# Editing a minibinder against a Parabacteroides cupin

The surface this minibinder covers combines loops bearing proline and phenylalanine, a charged stretch of lysine and glutamate, and several polar side chains on strands. It belongs to the target, a cupin type-2 domain-containing protein from Parabacteroides. All the complexes here are computer models, and the binding outcomes are predictions drawn from them, not measurements.

Target sequence: MEQKMTTISGKNFTSIETGSMNEWKEKVFLKDVTSATATEISISTLQPNEAVPFFHAHKQNEETYIILSGKGDFQVDDQCFPIQSGSVVRVAPEGNRSMRNTANEPMHYIVVQAKQHSLEQFTFTDAAITEQTPLWK

Starting binder: MDELIREASAKLELKNGSSIDAKLSLVKDDDGNYKVYLYMVSPDDNNRFSRQISVSEEAVEEYGLDDEDFTSENLRRFISRYVLN

Predicted starting complex, target first:
């Protein structure tokens, strides 16, 4: 990795800096550098007018694509639809997917990968309000 | 200046009998770090894909990136590790 990722960590967190989006050049996988245990997250870039040249699927993992810039098309199985900045696409493991960037600017996107069904139940009671004095001024 | 170490080519063969052409340029930068410039073209030649990928020295050996006879299996393993999510 040519880019230097600044890391701040503690008992309960890891924070890294990936830089400004316009500086993203490489695909970066974040699970190991953050010590994540529940997801793999990747940062990716499709160059202007380029496309992933194949389709693929997963055996177990669900993926969510979050498009940050650019515009193009996303296909799952036999359905093709437009995507742009702000698009979010959830793909089941067996979804045969691919995508392209039709813009004259880079398409930057994030993929969050997790085992399907691992978020068994979301409830409003998982979070708790706590008290702490902020250290920022 | 990046130093070109090796250029390799292989095909990613698809079940329908078509293939995707791939070119990998292994380079070493002034700091001694390795990178791969991957370029692929879909079977219809209208879709291009390029990616810059930092790799370790161990990965160069593991994926055969400096081998004279880089194979489709090397390519498939490399794509699985560094290109797929």

The binder's fourth strand runs past target Ala51 and Glu26. Its hydrophobic side chains gather around target Pro53 and Phe54, while its last residue reaches target Ser42 and Gln113. Each mutant is built from the best design so far, the incumbent, and compared with it.

## Phenylalanine 49 to leucine

Binder Phe49, on the fourth strand, rests against target Leu46, Ala51, Val52 and Pro53. What does leucine do to complex formation?

Complex formation is predicted to be favoured, and this mutant becomes the incumbent. Leu49 keeps only target Pro53, but binder Asn47 now touches that proline too, binder Arg51 hydrogen-bonds to target Tyr109, and binder Gln52 pairs backbones with target Lys27. The smaller side chain may let the whole strand settle closer.

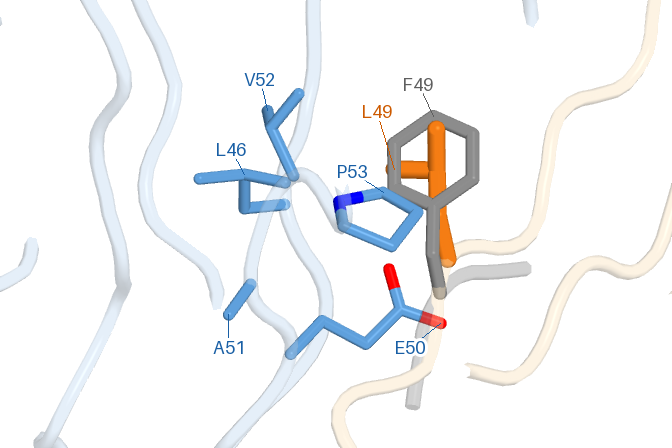
Phenylalanine 49 (gray) to leucine (orange), with target Leu46, Ala51, Val52 and Pro53 (blue). In every panel, a dashed line is a polar contact in that particular model; some don't hold up in repeat predictions, and the text doesn't count them.

## Arginine 48 to glutamine

Next door, binder Arg48 makes a backbone hydrogen bond with target Ala51. Should glutamine go into affinity maturation?

It is optional: predicted binding seems unaffected, and the incumbent stays. The bond survives, as main-chain bonds often do when side chains change, although binder Ile79 loses touch with target Phe54.

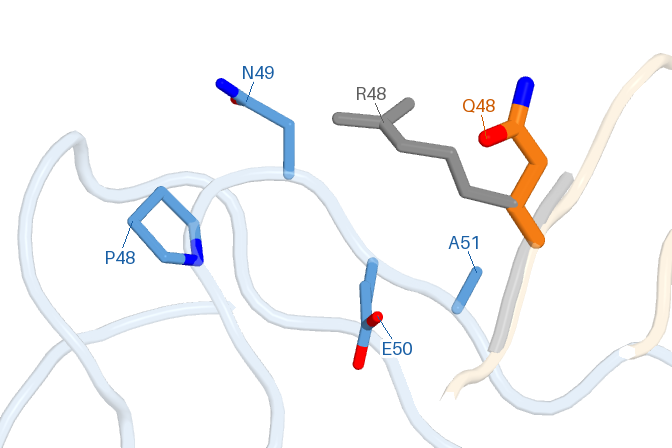
Arginine 48 to glutamine, beside target Glu50 and Ala51.

## Arginine 48 to lysine

Lysine keeps the positive charge where the binder pairs with target Ala51. Is this mutant at least as good as the incumbent?

Yes, it is predicted to match it, without replacing it. The pairing persists and binder Gln52 gains contact with target Lys25. Arginine's guanidinium group appears dispensable.

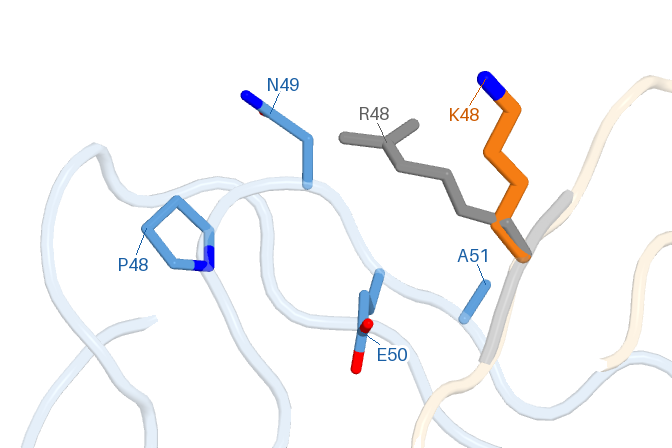
Arginine 48 to lysine, beside target Glu50 and Ala51.

## Isoleucine 20 to glutamate

Binder Ile20, on the second strand, lies against target Pro53. How does glutamate affect complex formation?

Complex formation is predicted to be strongly disfavoured, and the binder cannot be placed reliably. Putting a charge against this nonpolar patch probably costs hydration with little in return.

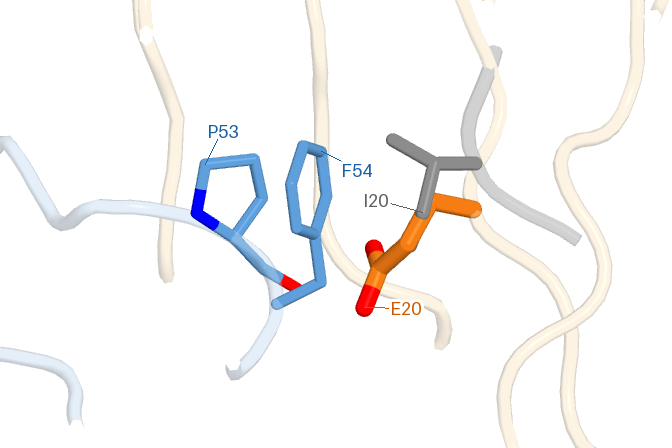
Isoleucine 20 to glutamate, with target Pro53 and Phe54.

## Arginine 48 to tyrosine

Binder Arg48 holds target Ala51 through its backbone. Does a tyrosine here belong in affinity maturation?

No, it seems to undermine predicted binding severely. Tyr48 keeps the bond and touches target Glu50, but binder Lys35 loses its salt bridge to target Glu26, and binder Asp29 approaches the like-charged target Glu2. The bulky ring may shift the binder's seating.

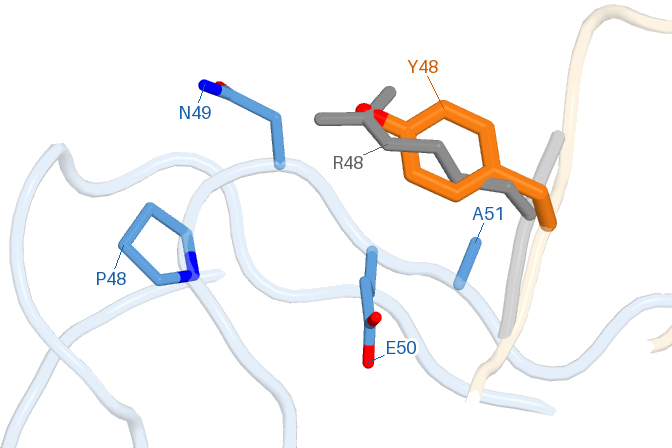
Arginine 48 to tyrosine, beside target Glu50 and Ala51.

## Tyrosine 82 to glutamate

Binder Tyr82, on the second helix, grazes target Lys27 and Phe29. Does glutamate clear the incumbent's bar?

No, it is predicted to fall short. Glu82 brushes only target Lys27, and binder Asn85 loses its backbone hydrogen bond to target Gln113. The ring may help position the binder's tail.

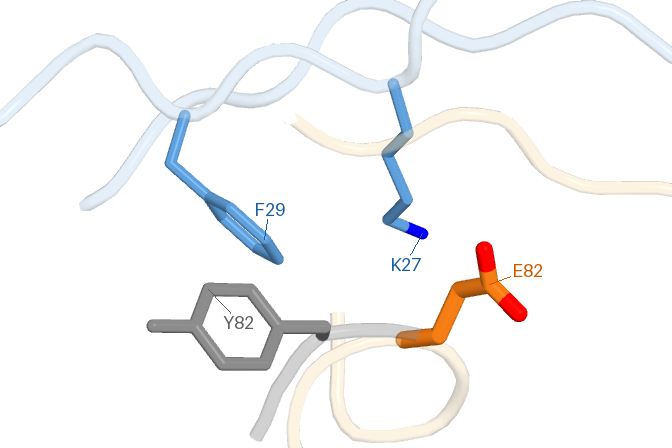
Tyrosine 82 to glutamate, near target Lys27 and Phe29.

## Tyrosine 37 to tryptophan

Binder Tyr37, on the third strand, has no lasting contact with the target. What happens to complex formation with tryptophan?

It is predicted to be disfavoured. Trp37 finds no steady partner either, while two links disappear: binder Lys35 to target Glu26, and binder Arg51 to the backbone of target Thr45. The larger ring perhaps displaces its neighbours.

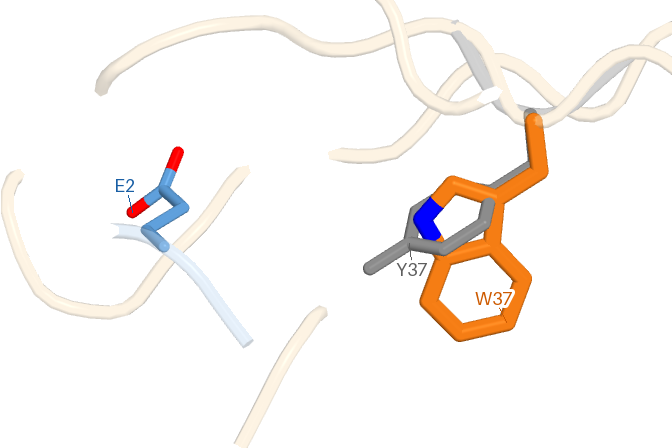
Tyrosine 37 to tryptophan, with target Glu2.

## Leucine 49 to arginine

Binder Leu49 sits against target Pro53. Should arginine go forward into affinity maturation?

No, predicted binding suffers greatly, and no dependable arrangement emerges. A site that accommodates phenylalanine and leucine is probably too nonpolar for a charged group.

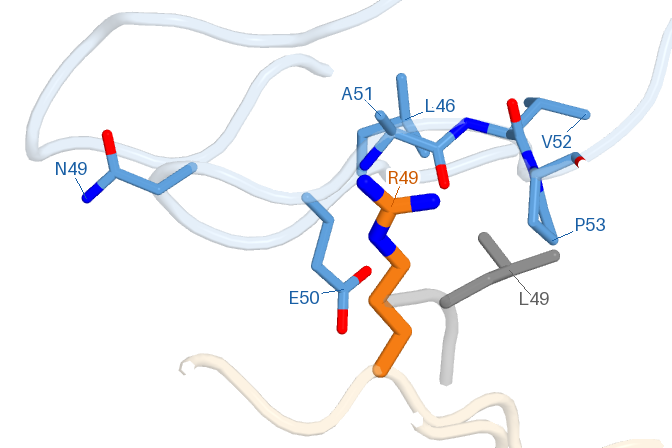
Leucine 49 to arginine, laid onto the earlier design's pose near target Leu46, Val52 and Pro53.

## Glutamine 52 to tyrosine

Binder Gln52, on the fourth strand, touches target Glu26 and pairs backbones with target Lys27. Does tyrosine measure up to the incumbent?

No, its predicted binding is weaker. Both contacts remain, so they do not explain the loss.

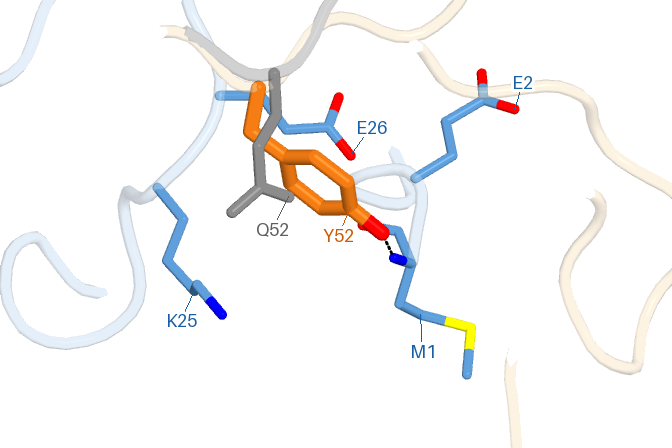
Glutamine 52 to tyrosine, near target Lys25 and Glu26.

## Tyrosine 82 to leucine

Binder Tyr82 only skims target Lys27 and Phe29. How does complex formation respond to a nonpolar leucine?

It is predicted to be disfavoured. Both light contacts persist, but binder Asn85 rearranges its bonds to target Ser42 and Gln113 and trades target Val111 for Phe29. Hydrophobicity alone apparently cannot replace tyrosine.

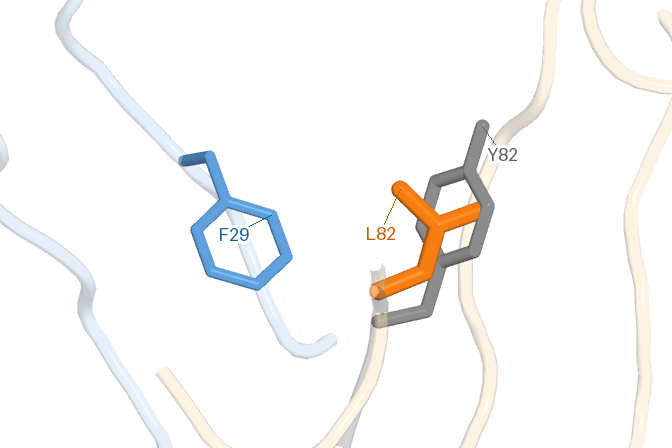
Tyrosine 82 to leucine, near target Phe29.

## Leucine 84 to threonine

Binder Leu84, in the tail, leans on target Phe54 and His56. Is threonine worth including in affinity maturation?

It is optional, since modelled binding seems unchanged, and the incumbent stays. Thr84 keeps both contacts and adds a backbone hydrogen bond to target His56. Nearby gains, including binder Val83 against target Phe54, may offset binder Asn85 losing target Val111 and Gln113.

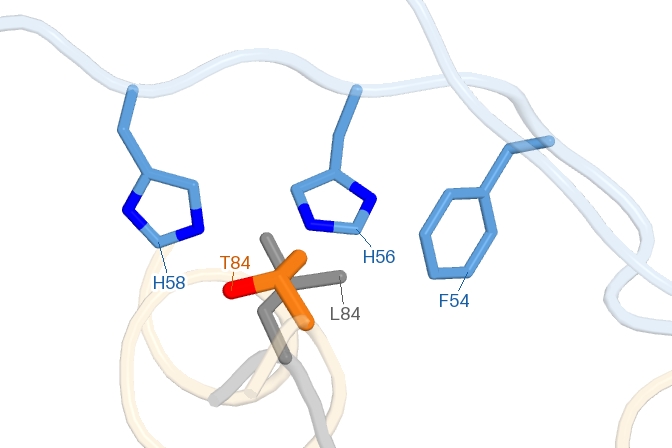
Leucine 84 to threonine, with target Phe54, His56 and His58.

## Arginine 81 to tyrosine

Binder Arg81, on the second helix, makes glancing contact with target Phe29. Can tyrosine equal the incumbent?

No, it is predicted to fall far short. The glancing contact remains, and binder Asn85 loses its backbone bond to target Gln113, which hardly explains so large a drop.

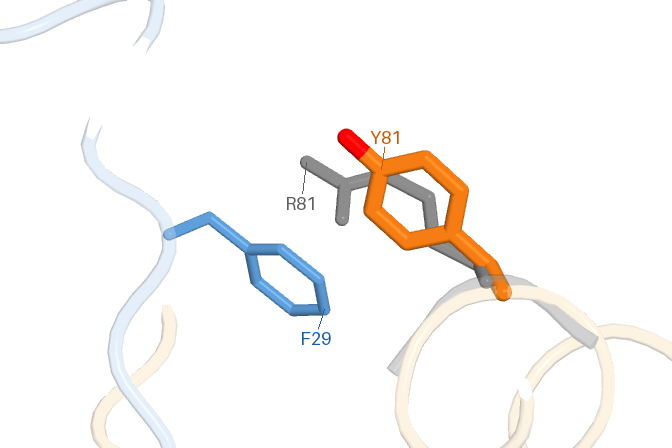
Arginine 81 to tyrosine, near target Phe29.

## Tyrosine 82 to asparagine

Binder Tyr82 lies just within reach of target Lys27 and Phe29. What does a small, polar asparagine mean for complex formation?

The complex is predicted to be less favoured. Asn82 still brushes both, and binder Gln52 gains target Lys25, but binder Lys35 loses a salt bridge to target Glu2. Tyrosine's bulk may support the binder's shape.

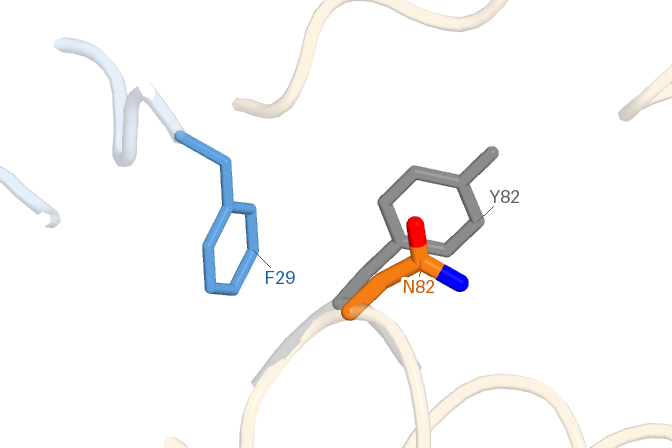
Tyrosine 82 to asparagine, near target Phe29.

## Glutamine 52 to glutamate

Binder Gln52 rests on target Glu26 and bonds to the backbone of target Lys27. Should glutamate enter affinity maturation?

No, it seems to weaken predicted binding. Glu52 keeps those contacts and adds target Lys25, but its charge now sits near target Glu26, making repulsion a likely cause. Binder Lys35 also loses its bridge to target Glu2.

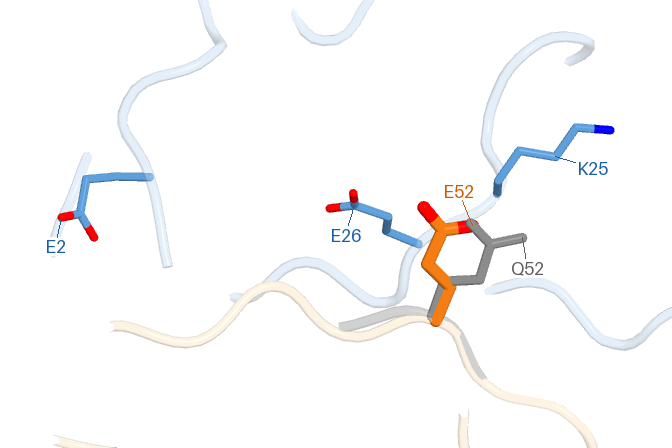
Glutamine 52 to glutamate, with target Glu2, Lys25 and Glu26.

## Serine 54 to leucine

Binder Ser54, on the fourth strand, touches target Met1 and hydrogen-bonds to target Glu26. Does leucine meet the incumbent's standard?

No, it is expected to bind less well. Leu54 merely presses against target Glu26, while binder Gln52 picks up target Lys25. Losing the hydroxyl's bond is the probable cost.

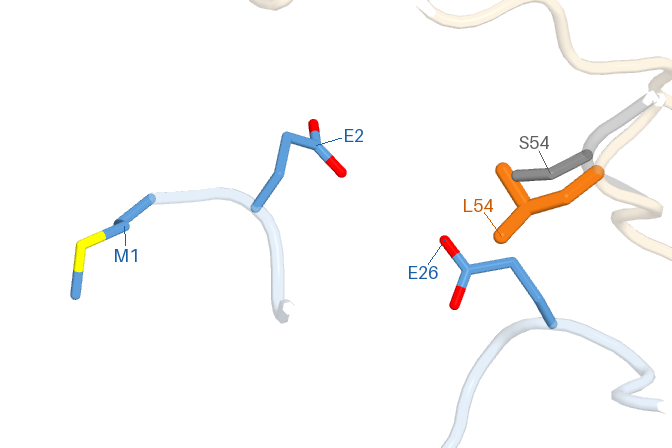
Serine 54 to leucine, with target Met1 and Glu26.

## Asparagine 85 to aspartate

The binder's terminal Asn85 hydrogen-bonds to target Ser42 and Glu63, touches Val111, and bonds through its backbone to Gln113. How does aspartate alter complex formation?

Complex formation is predicted to be favoured, making this the new incumbent. Asp85 gives up target Glu63, keeps the others, and adds a salt bridge to target Lys27 and a backbone bond to target His58. Pairing with the lysine's charge plausibly drives the gain.

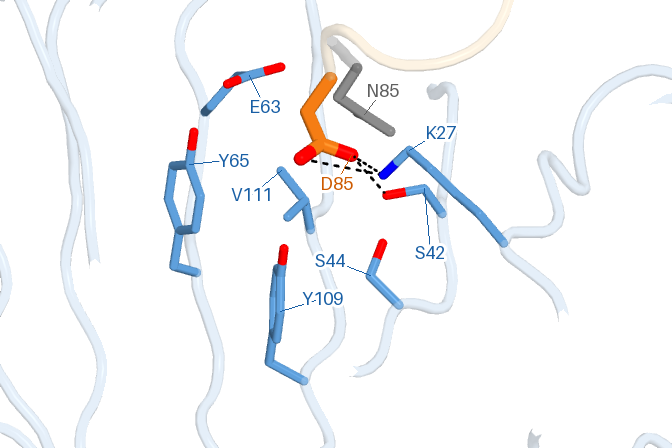
Asparagine 85 to aspartate, among target Lys27, Ser42, Glu63 and Val111.

## Leucine 49 to arginine, alongside Asp85

In this incumbent, binder Leu49 still contacts target Pro53. Does arginine merit a place in affinity maturation?

No, it sharply undermines predicted binding and leaves the binder's placement uncertain. The new tail contacts apparently cannot compensate for a charge at this nonpolar site.

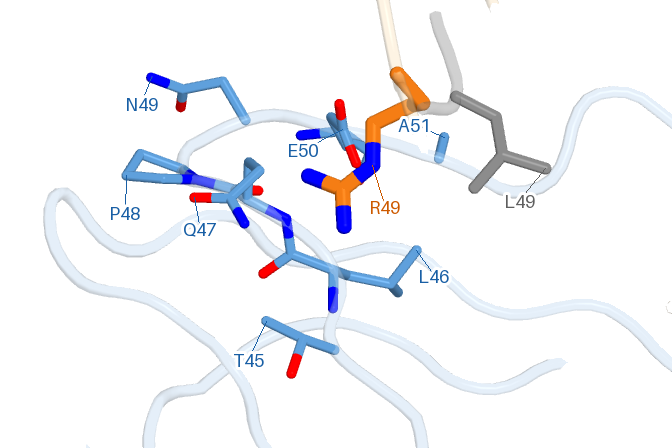
Leucine 49 to arginine, laid onto the earlier design's pose near target Leu46, Glu50 and Ala51.

## Arginine 48 to serine

Binder Arg48 still pairs with target Ala51. Does the much smaller serine clear the bar?

Yes, it is predicted to match the incumbent, which stays. The backbone bond holds, suggesting that a long side chain is unnecessary here.

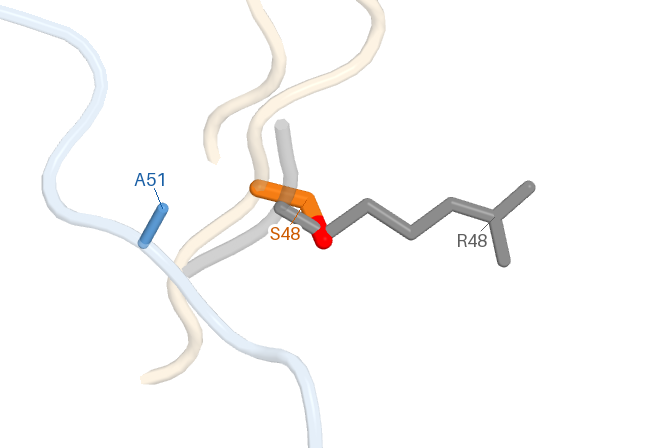
Arginine 48 to serine, beside target Ala51.

## Phenylalanine 49 to leucine with asparagine 85 to aspartate

The best design carries these two edits. Its interface is modelled with confidence, and it is predicted to bind far better than the starting design.

Final binder: MDELIREASAKLELKNGSSIDAKLSLVKDDDGNYKVYLYMVSPDDNNRLSRQISVSEEAVEEYGLDDEDFTSENLRRFISRYVLD

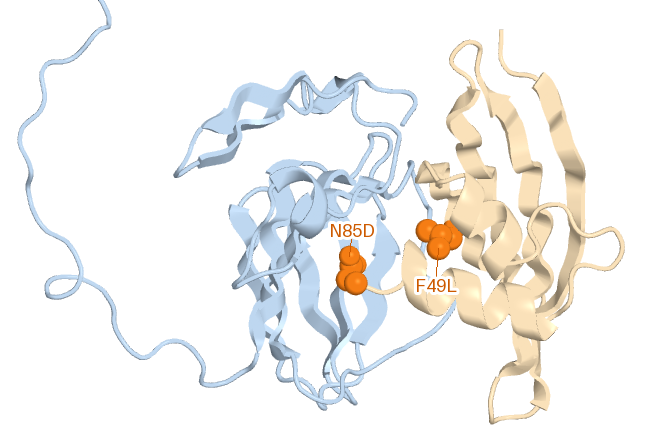
The final complex, with the target pale blue, the binder pale orange, and binder Leu49 and Asp85 as orange spheres.

## What this target wants

The predictions favour a nonpolar cover for target Pro53 and Phe54, supplied by binder Leu12, Ile20, Met40, Leu49 and Leu84. Leucine is preferred to phenylalanine at binder position 49, and threonine is tolerated at 84. They also favour backbone pairing from binder positions 48 and 52 to target Ala51 and Lys27. Position 48 accepts arginine, lysine, glutamine or serine, whereas glutamine is the best residue tried at 52.

Around the target's charges, the models favour binder Ser54 and Lys35 facing target Glu26, and a terminal aspartate facing target Lys27. In the binder, they argue against glutamate at 20 or 52, arginine at 49, tyrosine at 48 or 52, and leucine at 54. They also favour keeping binder Tyr37, Arg81 and Tyr82: these touch the target little or not at all, yet every replacement tried lowers predicted binding.